The target was UPF0179 protein Q4P10_01770 from Methanomassiliicoccales.

Target sequence: MVLITLVGKEQAQIGNRFYYIGPLTECRDCRLKGVCFNLEPGHKYEIVKLRDTEHDCELISEKVRVVEVAKVPTKALIPKKYAIEGSVITYDDIDCGRLGCKNYEYCHPIGLKKGAKKTVVNNIGKIDCPEFDNLVLVELD

Starting binder sequence: HRRLIMEAFRAFYKEKDIDKLIEYMRKAGMSKKDAEEVAENLFEKAEENPMEGYQLFFHIMKRHIEQNQ

This is the structural model for those sequences.
Amino acid sequence: MVLITLVGKEQAQIGNRFYYIGPLTECRDCRLKGVCFNLEPGHKYEIVKLRDTEHDCELISEKVRVVEVAKVPTKALIPKKYAIEGSVITYDDIDCGRLGCKNYEYCHPIGLKKGAKKTVVNNIGKIDCPEFDNLVLVELD
Amino acid sequence: HRRLIMEAFRAFYKEKDIDKLIEYMRKAGMSKKDAEEVAENLFEKAEENPMEGYQLFFHIMKRHIEQNQ
């Protein structure tokens, strides 16, 4: 099945990735919401094909373009003891307040909520973390 | 706080001005060290993946606000 959505025209490039956050209340009356809101919130997508259709988006004051996307796994840091490929975990984000950390995105993945059930599809390995020595980078689905 | 966050985003997204981004994030209560590190990380990420960079900006700012409540 082919998934489509709208992205800003300048960002409509094959290979670009983004997280779908979910419906925005500002857009609930927008005529394009059926295309913009057709993805799963909290999941990451990659642009795999561009289509010719463009629209104006009032929220961002820019042109948007229809693109075809594929779901991709989300990278996240989790404790090593839970990083078993094929297992289902209950996600809990890392208790760290370092806003400027190079690994911030993986400790606090966009759109991933505490308590979400996720499958570990790949164990990438240990990373350098100044605060914790028990974390590994995984891909979640 | 919403106006400061949007001005910071404009500096980051439209103007590509790291010094203004840092200034607005500091006005929003972020320490000098955090603002400098966050701004550097944001520009580096946006160069690789612009959409992820923009989403990361709002994600970090949301956590900053939550930490100061």

All structures and outcomes here came from computed predictions of the interface, and no affinity was measured.

## Round 1: M51Y

M51Y, in the binder's helix 4, was predicted to be tolerated, and the starting design remained the parent. Methionine had nestled against target V7, Q11 and F18. Tyrosine kept those neighbours and added a hydrogen bond from its backbone to Q11, suggesting room for a ring but no net reward.

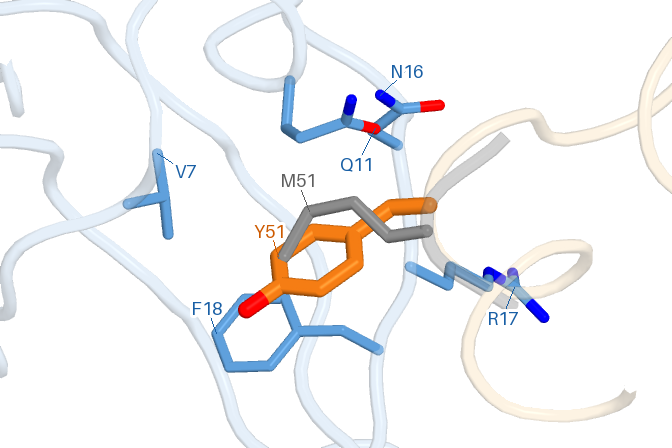
M51Y near target V7, Q11 and F18, with the old side chain gray, the new one orange and target residues blue. These views use one predicted model apiece and draw its polar contacts as dashes; the text goes by what most predictions agree on, which may be fewer bonds.

## Round 2: L56F and I60A

Pairing L56F with I60A in helix 4 made the modelled interaction far weaker, and both were dropped. L56 had rested against target Y104 and E105, and I60 against L99 and Y104. The mutant could not be placed reliably. Crowding at 56 or a cavity at 60 might have been responsible.

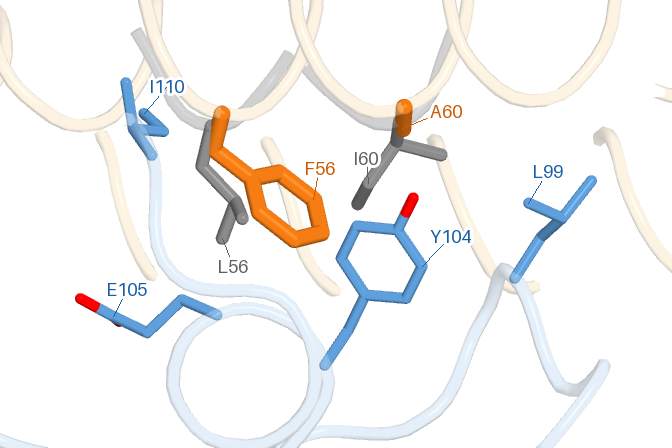
L56F and I60A beside target L99, Y104 and E105.

## Round 3: Y54F and Q55V

The helix 4 mutations Y54F and Q55V together ranked worse and were discarded. Y54 had only grazed target Q11, whereas Q55 lay against F18 and Y19 and hydrogen-bonded to the Y19 backbone. Valine's side chain cannot form that bond, but the mutant's placement was uncertain and neither mutation was isolated.

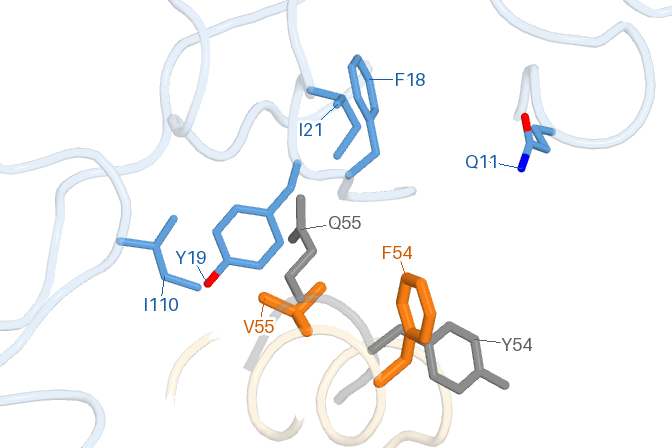
Y54F and Q55V with target Q11, F18 and Y19.

## Round 4: H64F

H64F, late in helix 4, left computed binding about level and was not kept. Both rings leaned on target L99, so histidine's polar nitrogens appeared dispensable for this hydrophobic contact.

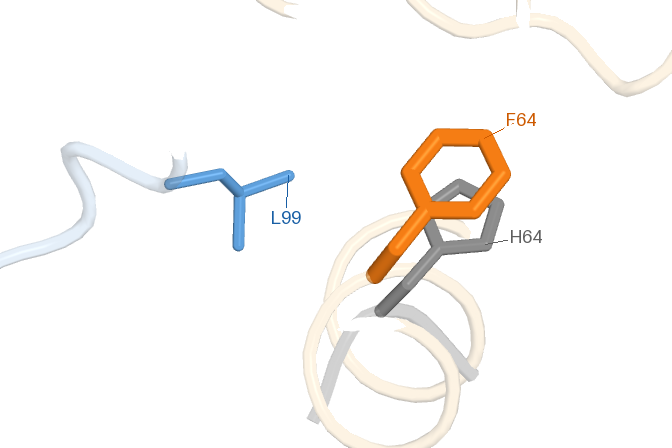
H64F next to target L99.

## Round 5: V38Q and P50E

Combining V38Q in helix 3 with P50E in helix 4 was computed to be unfavorable, so the parent stood. V38 had touched target L99, and P50 had touched Q11. Both nonpolar contacts received polar replacements, but with no dependable model of the complex, the cause stayed open.

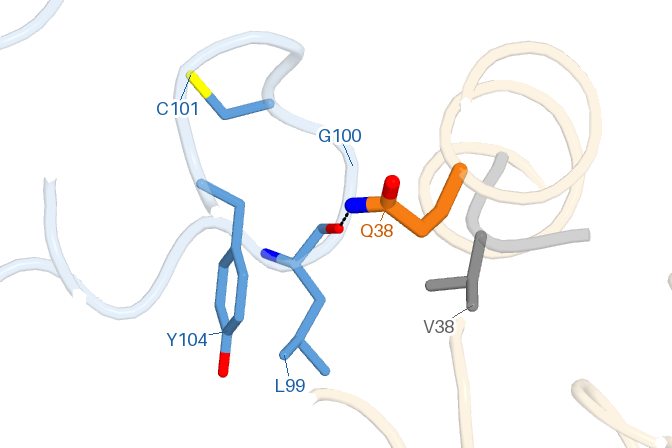
V38Q near target L99, G100 and Y104.

## Round 6: L56H

L56H in helix 4 was predicted to be damaging and was rejected. No reliable binding mode emerged to replace leucine's contacts with target Y104 and E105. Considered alongside round 2, this hinted that a flat ring fitted here less well than a branched aliphatic side chain.

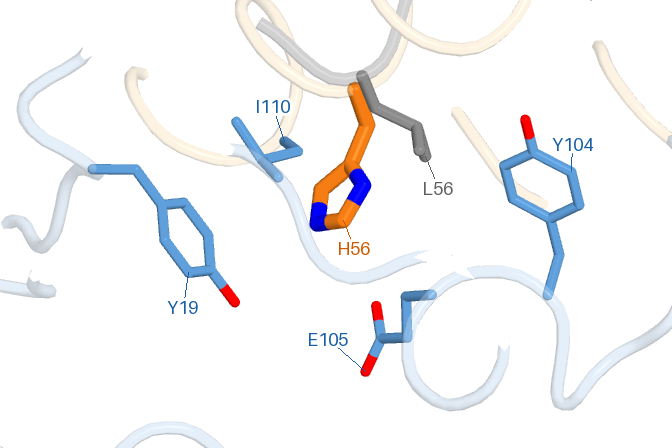
L56H among target Y19, Y104, E105 and I110.

## Round 7: E37L

With E37L in helix 3, the design ranked about the same, and the parent was retained. Leucine lay against target G100 just as glutamate had, so that contact seemed not to need a charge. Nearby, binder R63 gained a hydrogen bond to target Y104 but lost one to the C96 backbone.

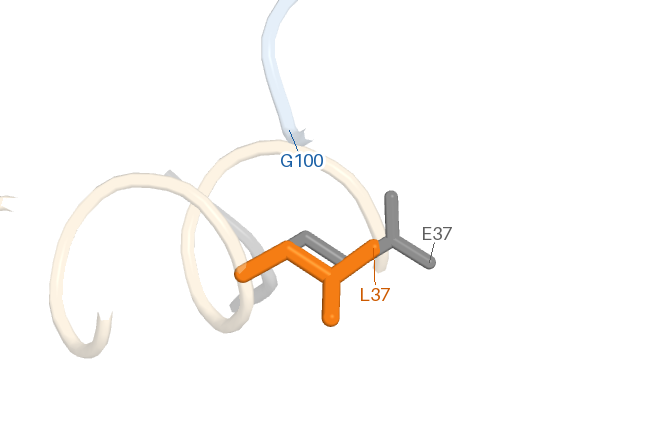
E37L beside target G100.

## Round 8: P50G

P50G, at the start of helix 4, was computed to be neutral and was not adopted. Proline's contact with target Q11 faded to a light touch with glycine, suggesting that the ring contributed little.

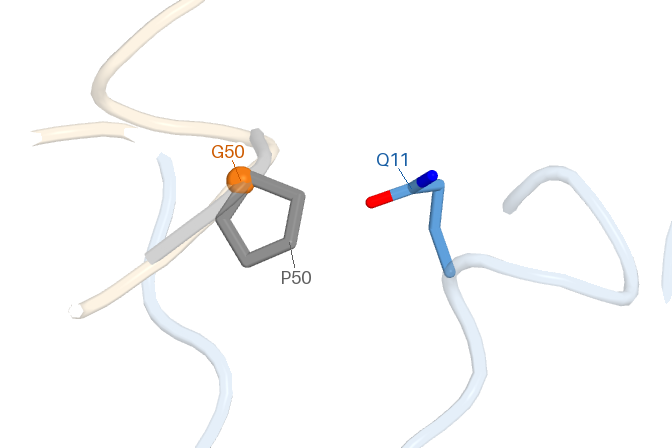
P50G next to target Q11.

## Round 9: Q55I

Computed binding went down with Q55I in helix 4, which was discarded. The mutant's position on the target was uncertain. Like valine in round 3, isoleucine lacked the amide that had bonded to the backbone of target Y19, a plausible reason for the decline.

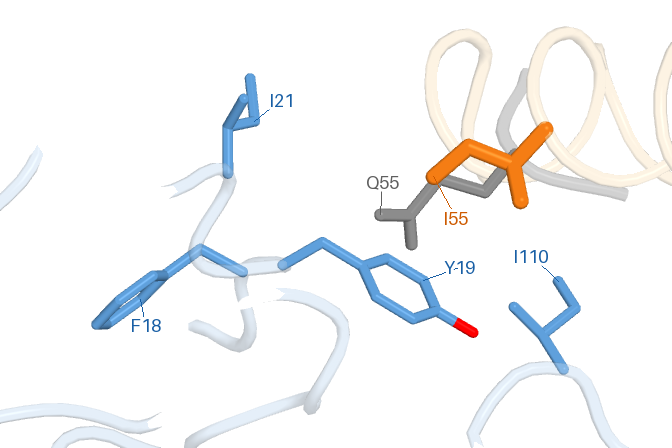
Q55I near target F18, Y19 and I21.

## Round 10: N49S

N49S, in the loop before helix 4, was predicted to be advantageous and gave the new parent. Asparagine had brushed target N16 and R17, while serine brushed only R17. The benefit may have been indirect: binder K45 settled against target E105, and binder E52 no longer sat close to that same negative charge.

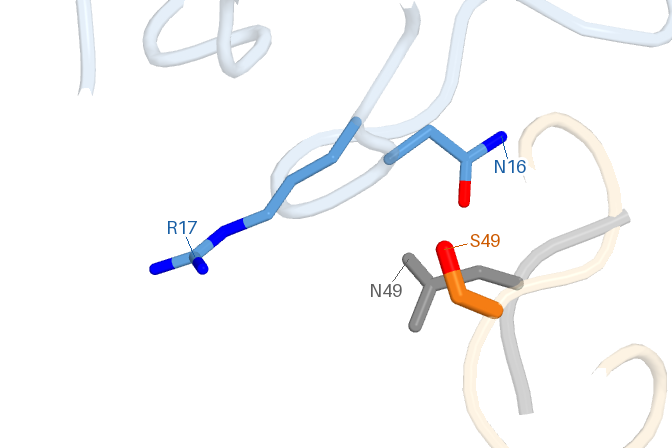
N49S with target N16 and R17.

## Round 11: L42F

The modelled interaction got weaker with L42F in helix 3, and leucine stayed. Neither side chain held a lasting contact with the target. The larger ring may have shifted the binder's own helices, since binder N41 lost its bond to the target C101 backbone and binder E52 came close to target E105 again.

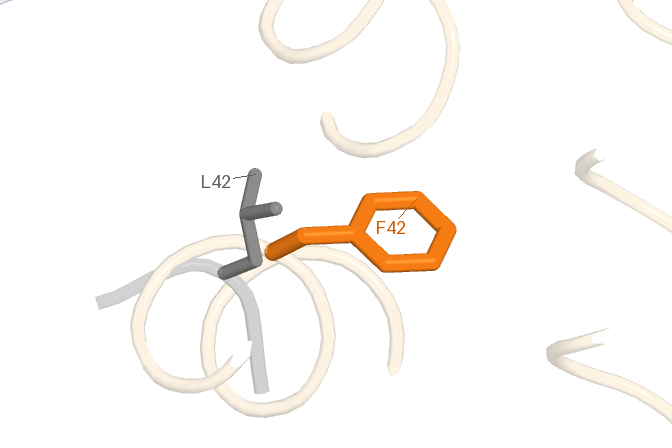
L42F, with no target residue near enough to draw.

## Round 12: D34E and R63A

D34E in helix 3 and R63A in helix 4 together ranked better, and both entered the parent. The longer E34 reached target L99, which aspartate had only skimmed. Alanine gave up arginine's hydrogen bonds to target H108 and the C96 backbone, while binder Q67 came to rest on L99.

A better fit around that leucine may have outweighed the lost bonds, although neither mutation could be credited alone.

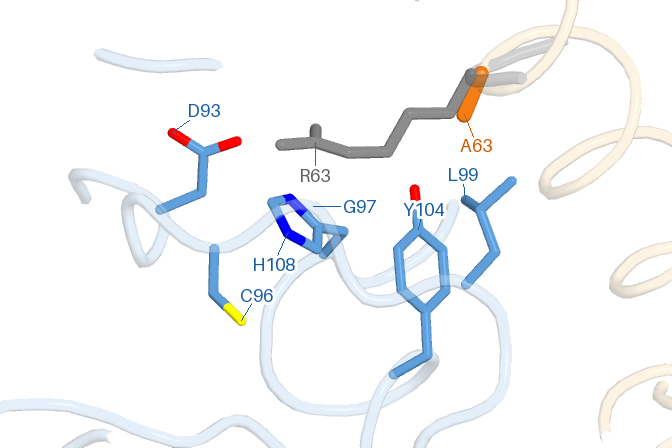
R63A near target C96, L99, Y104 and H108.

## Round 13: E52R

E52R in helix 4 was predicted to be severely damaging and was rejected. Glutamate had lain along target R17 and Y19 and formed a salt bridge with K44. Arginine instead paired with target E105 and hydrogen-bonded to Y106, while binder N41 lost its bonds to target G100 and K102. Reversing the charge beside basic residues probably disrupted more than the new pairing could repay.

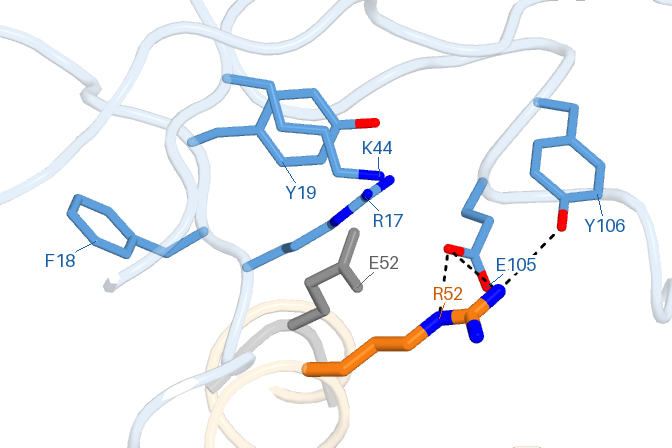
E52R among target R17, Y19, K44, E105 and Y106.

## Round 14: M51E

M51E in helix 4 was computed to be unfavorable, leaving the parent unchanged. Methionine had contacted target Q11, N16 and F18, whereas glutamate touched V7 and F18 and bonded to the G8 backbone. Since tyrosine had been tolerated, the likely cost was placing a charge against hydrophobic side chains.

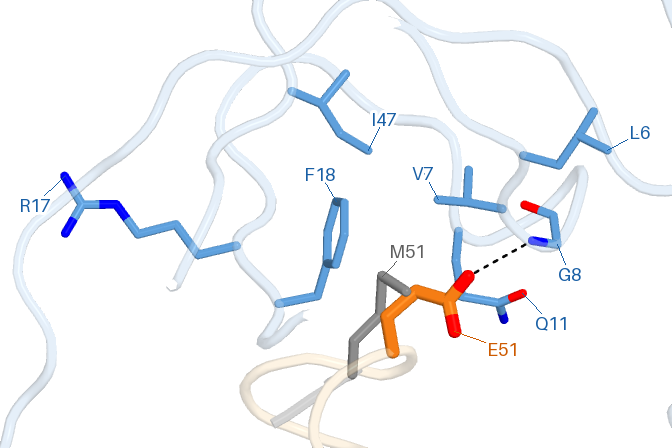
M51E near target V7, G8, Q11 and F18.

## Round 15: H1N

Computed binding went up with H1N, at the binder's N-terminus, and the mutation was carried forward. Neither residue made a persistent contact with the target, so the contacts did not explain the gain.

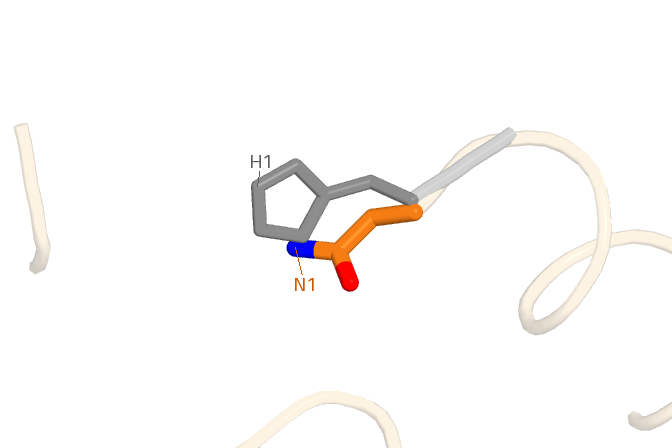
H1N, with no target residue close enough to show.

## Round 16: Q55L

Q55L in helix 4 ranked worse and was set aside. Leucine still touched target Y19 but lost the backbone hydrogen bond and the F18 contact, and binder M51 slipped away from target Q11 and F18. Every aliphatic replacement at 55 had appeared in a poorer design, pointing to glutamine's amide as an anchor.

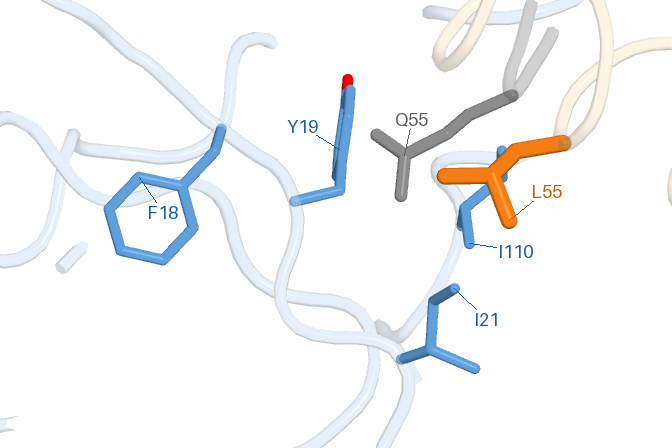
Q55L beside target F18 and Y19.

## Round 17: E37K

E37K in helix 3 was predicted to be tolerated, and the parent stayed as it was. Lysine preserved the contact with target G100. Acidic, nonpolar and basic residues had fared alike here, perhaps because each offered a carbon stretch to rest against the glycine.

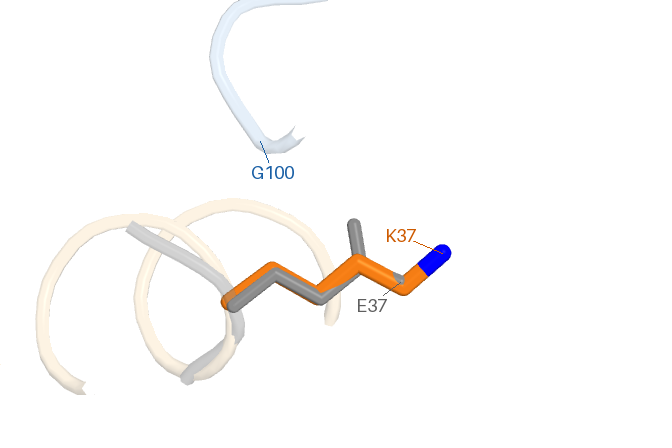
E37K next to target G100.

## Round 18: E52D and I60V

Shortening helix 4 side chains with E52D and I60V weakened the modelled interaction, and neither was kept. Valine still met target L99 and Y104. Aspartate held the salt bridge to target K44 but lost glutamate's contacts with R17 and Y19. Reach may therefore have mattered alongside charge, though I60V could also have contributed.

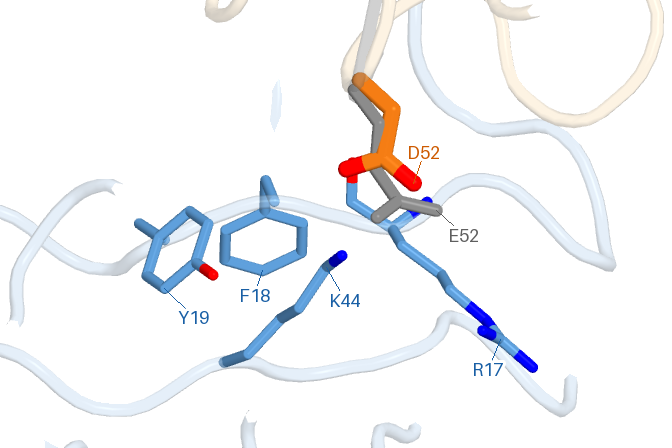
E52D with target R17, Y19 and K44.

## Round 19: Y13F and E44H

Y13F in helix 1 with E44H in helix 3 made little difference to computed binding, and the parent was retained. Tyrosine had grazed target E10, Q11 and E62, and phenylalanine grazed only Q11. Histidine lost glutamate's salt bridge to target K102, suggesting that it was dispensable in this combination.

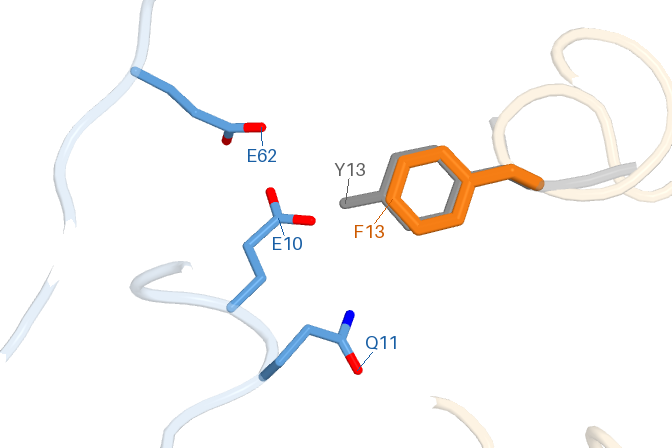
Y13F near target E10, Q11 and E62.

## The final design and the target's preferences

The best design carried H1N, D34E, N49S and R63A. It ranked far better than the start, with a confidently predicted interface.

Final binder sequence: NRRLIMEAFRAFYKEKDIDKLIEYMRKAGMSKKEAEEVAENLFEKAEESPMEGYQLFFHIMKAHIEQNQ

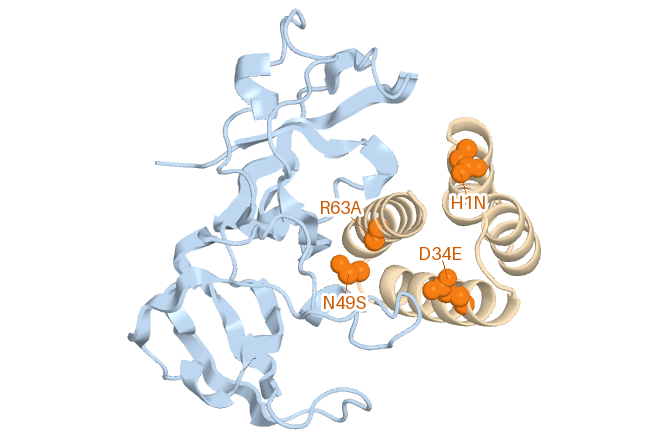
The final complex, with the target pale blue, the binder pale orange and the side chains that differed from the start as orange spheres.

The predictions favored an interface centred on the binder's helix 4. Its preferred residues were an uncharged, sizeable side chain at 51 against target V7 and F18, glutamate at 52 reaching K44 and Y19, glutamine at 55 bonding to the Y19 backbone, and leucine at 56 beside E105.

Target L99 was surrounded by binder E34, V38, I60, H64 and Q67, suggesting a preference for nonpolar surface there, and the predictions favored E34 paired with a small residue at 63. Binder K14, N41, K45 and H59 supplied polar links to target E10 and E62, the G100–K102 loop, E105 and the H108 backbone respectively, but were never varied. Serine was favored at 49 and, without a clear reason, asparagine at 1, while 37, 50 and 64 each accepted substitution.

The predictions argued against a positive charge at 52, an acid at 51, aliphatic residues at 55, and rings at 42 or 56.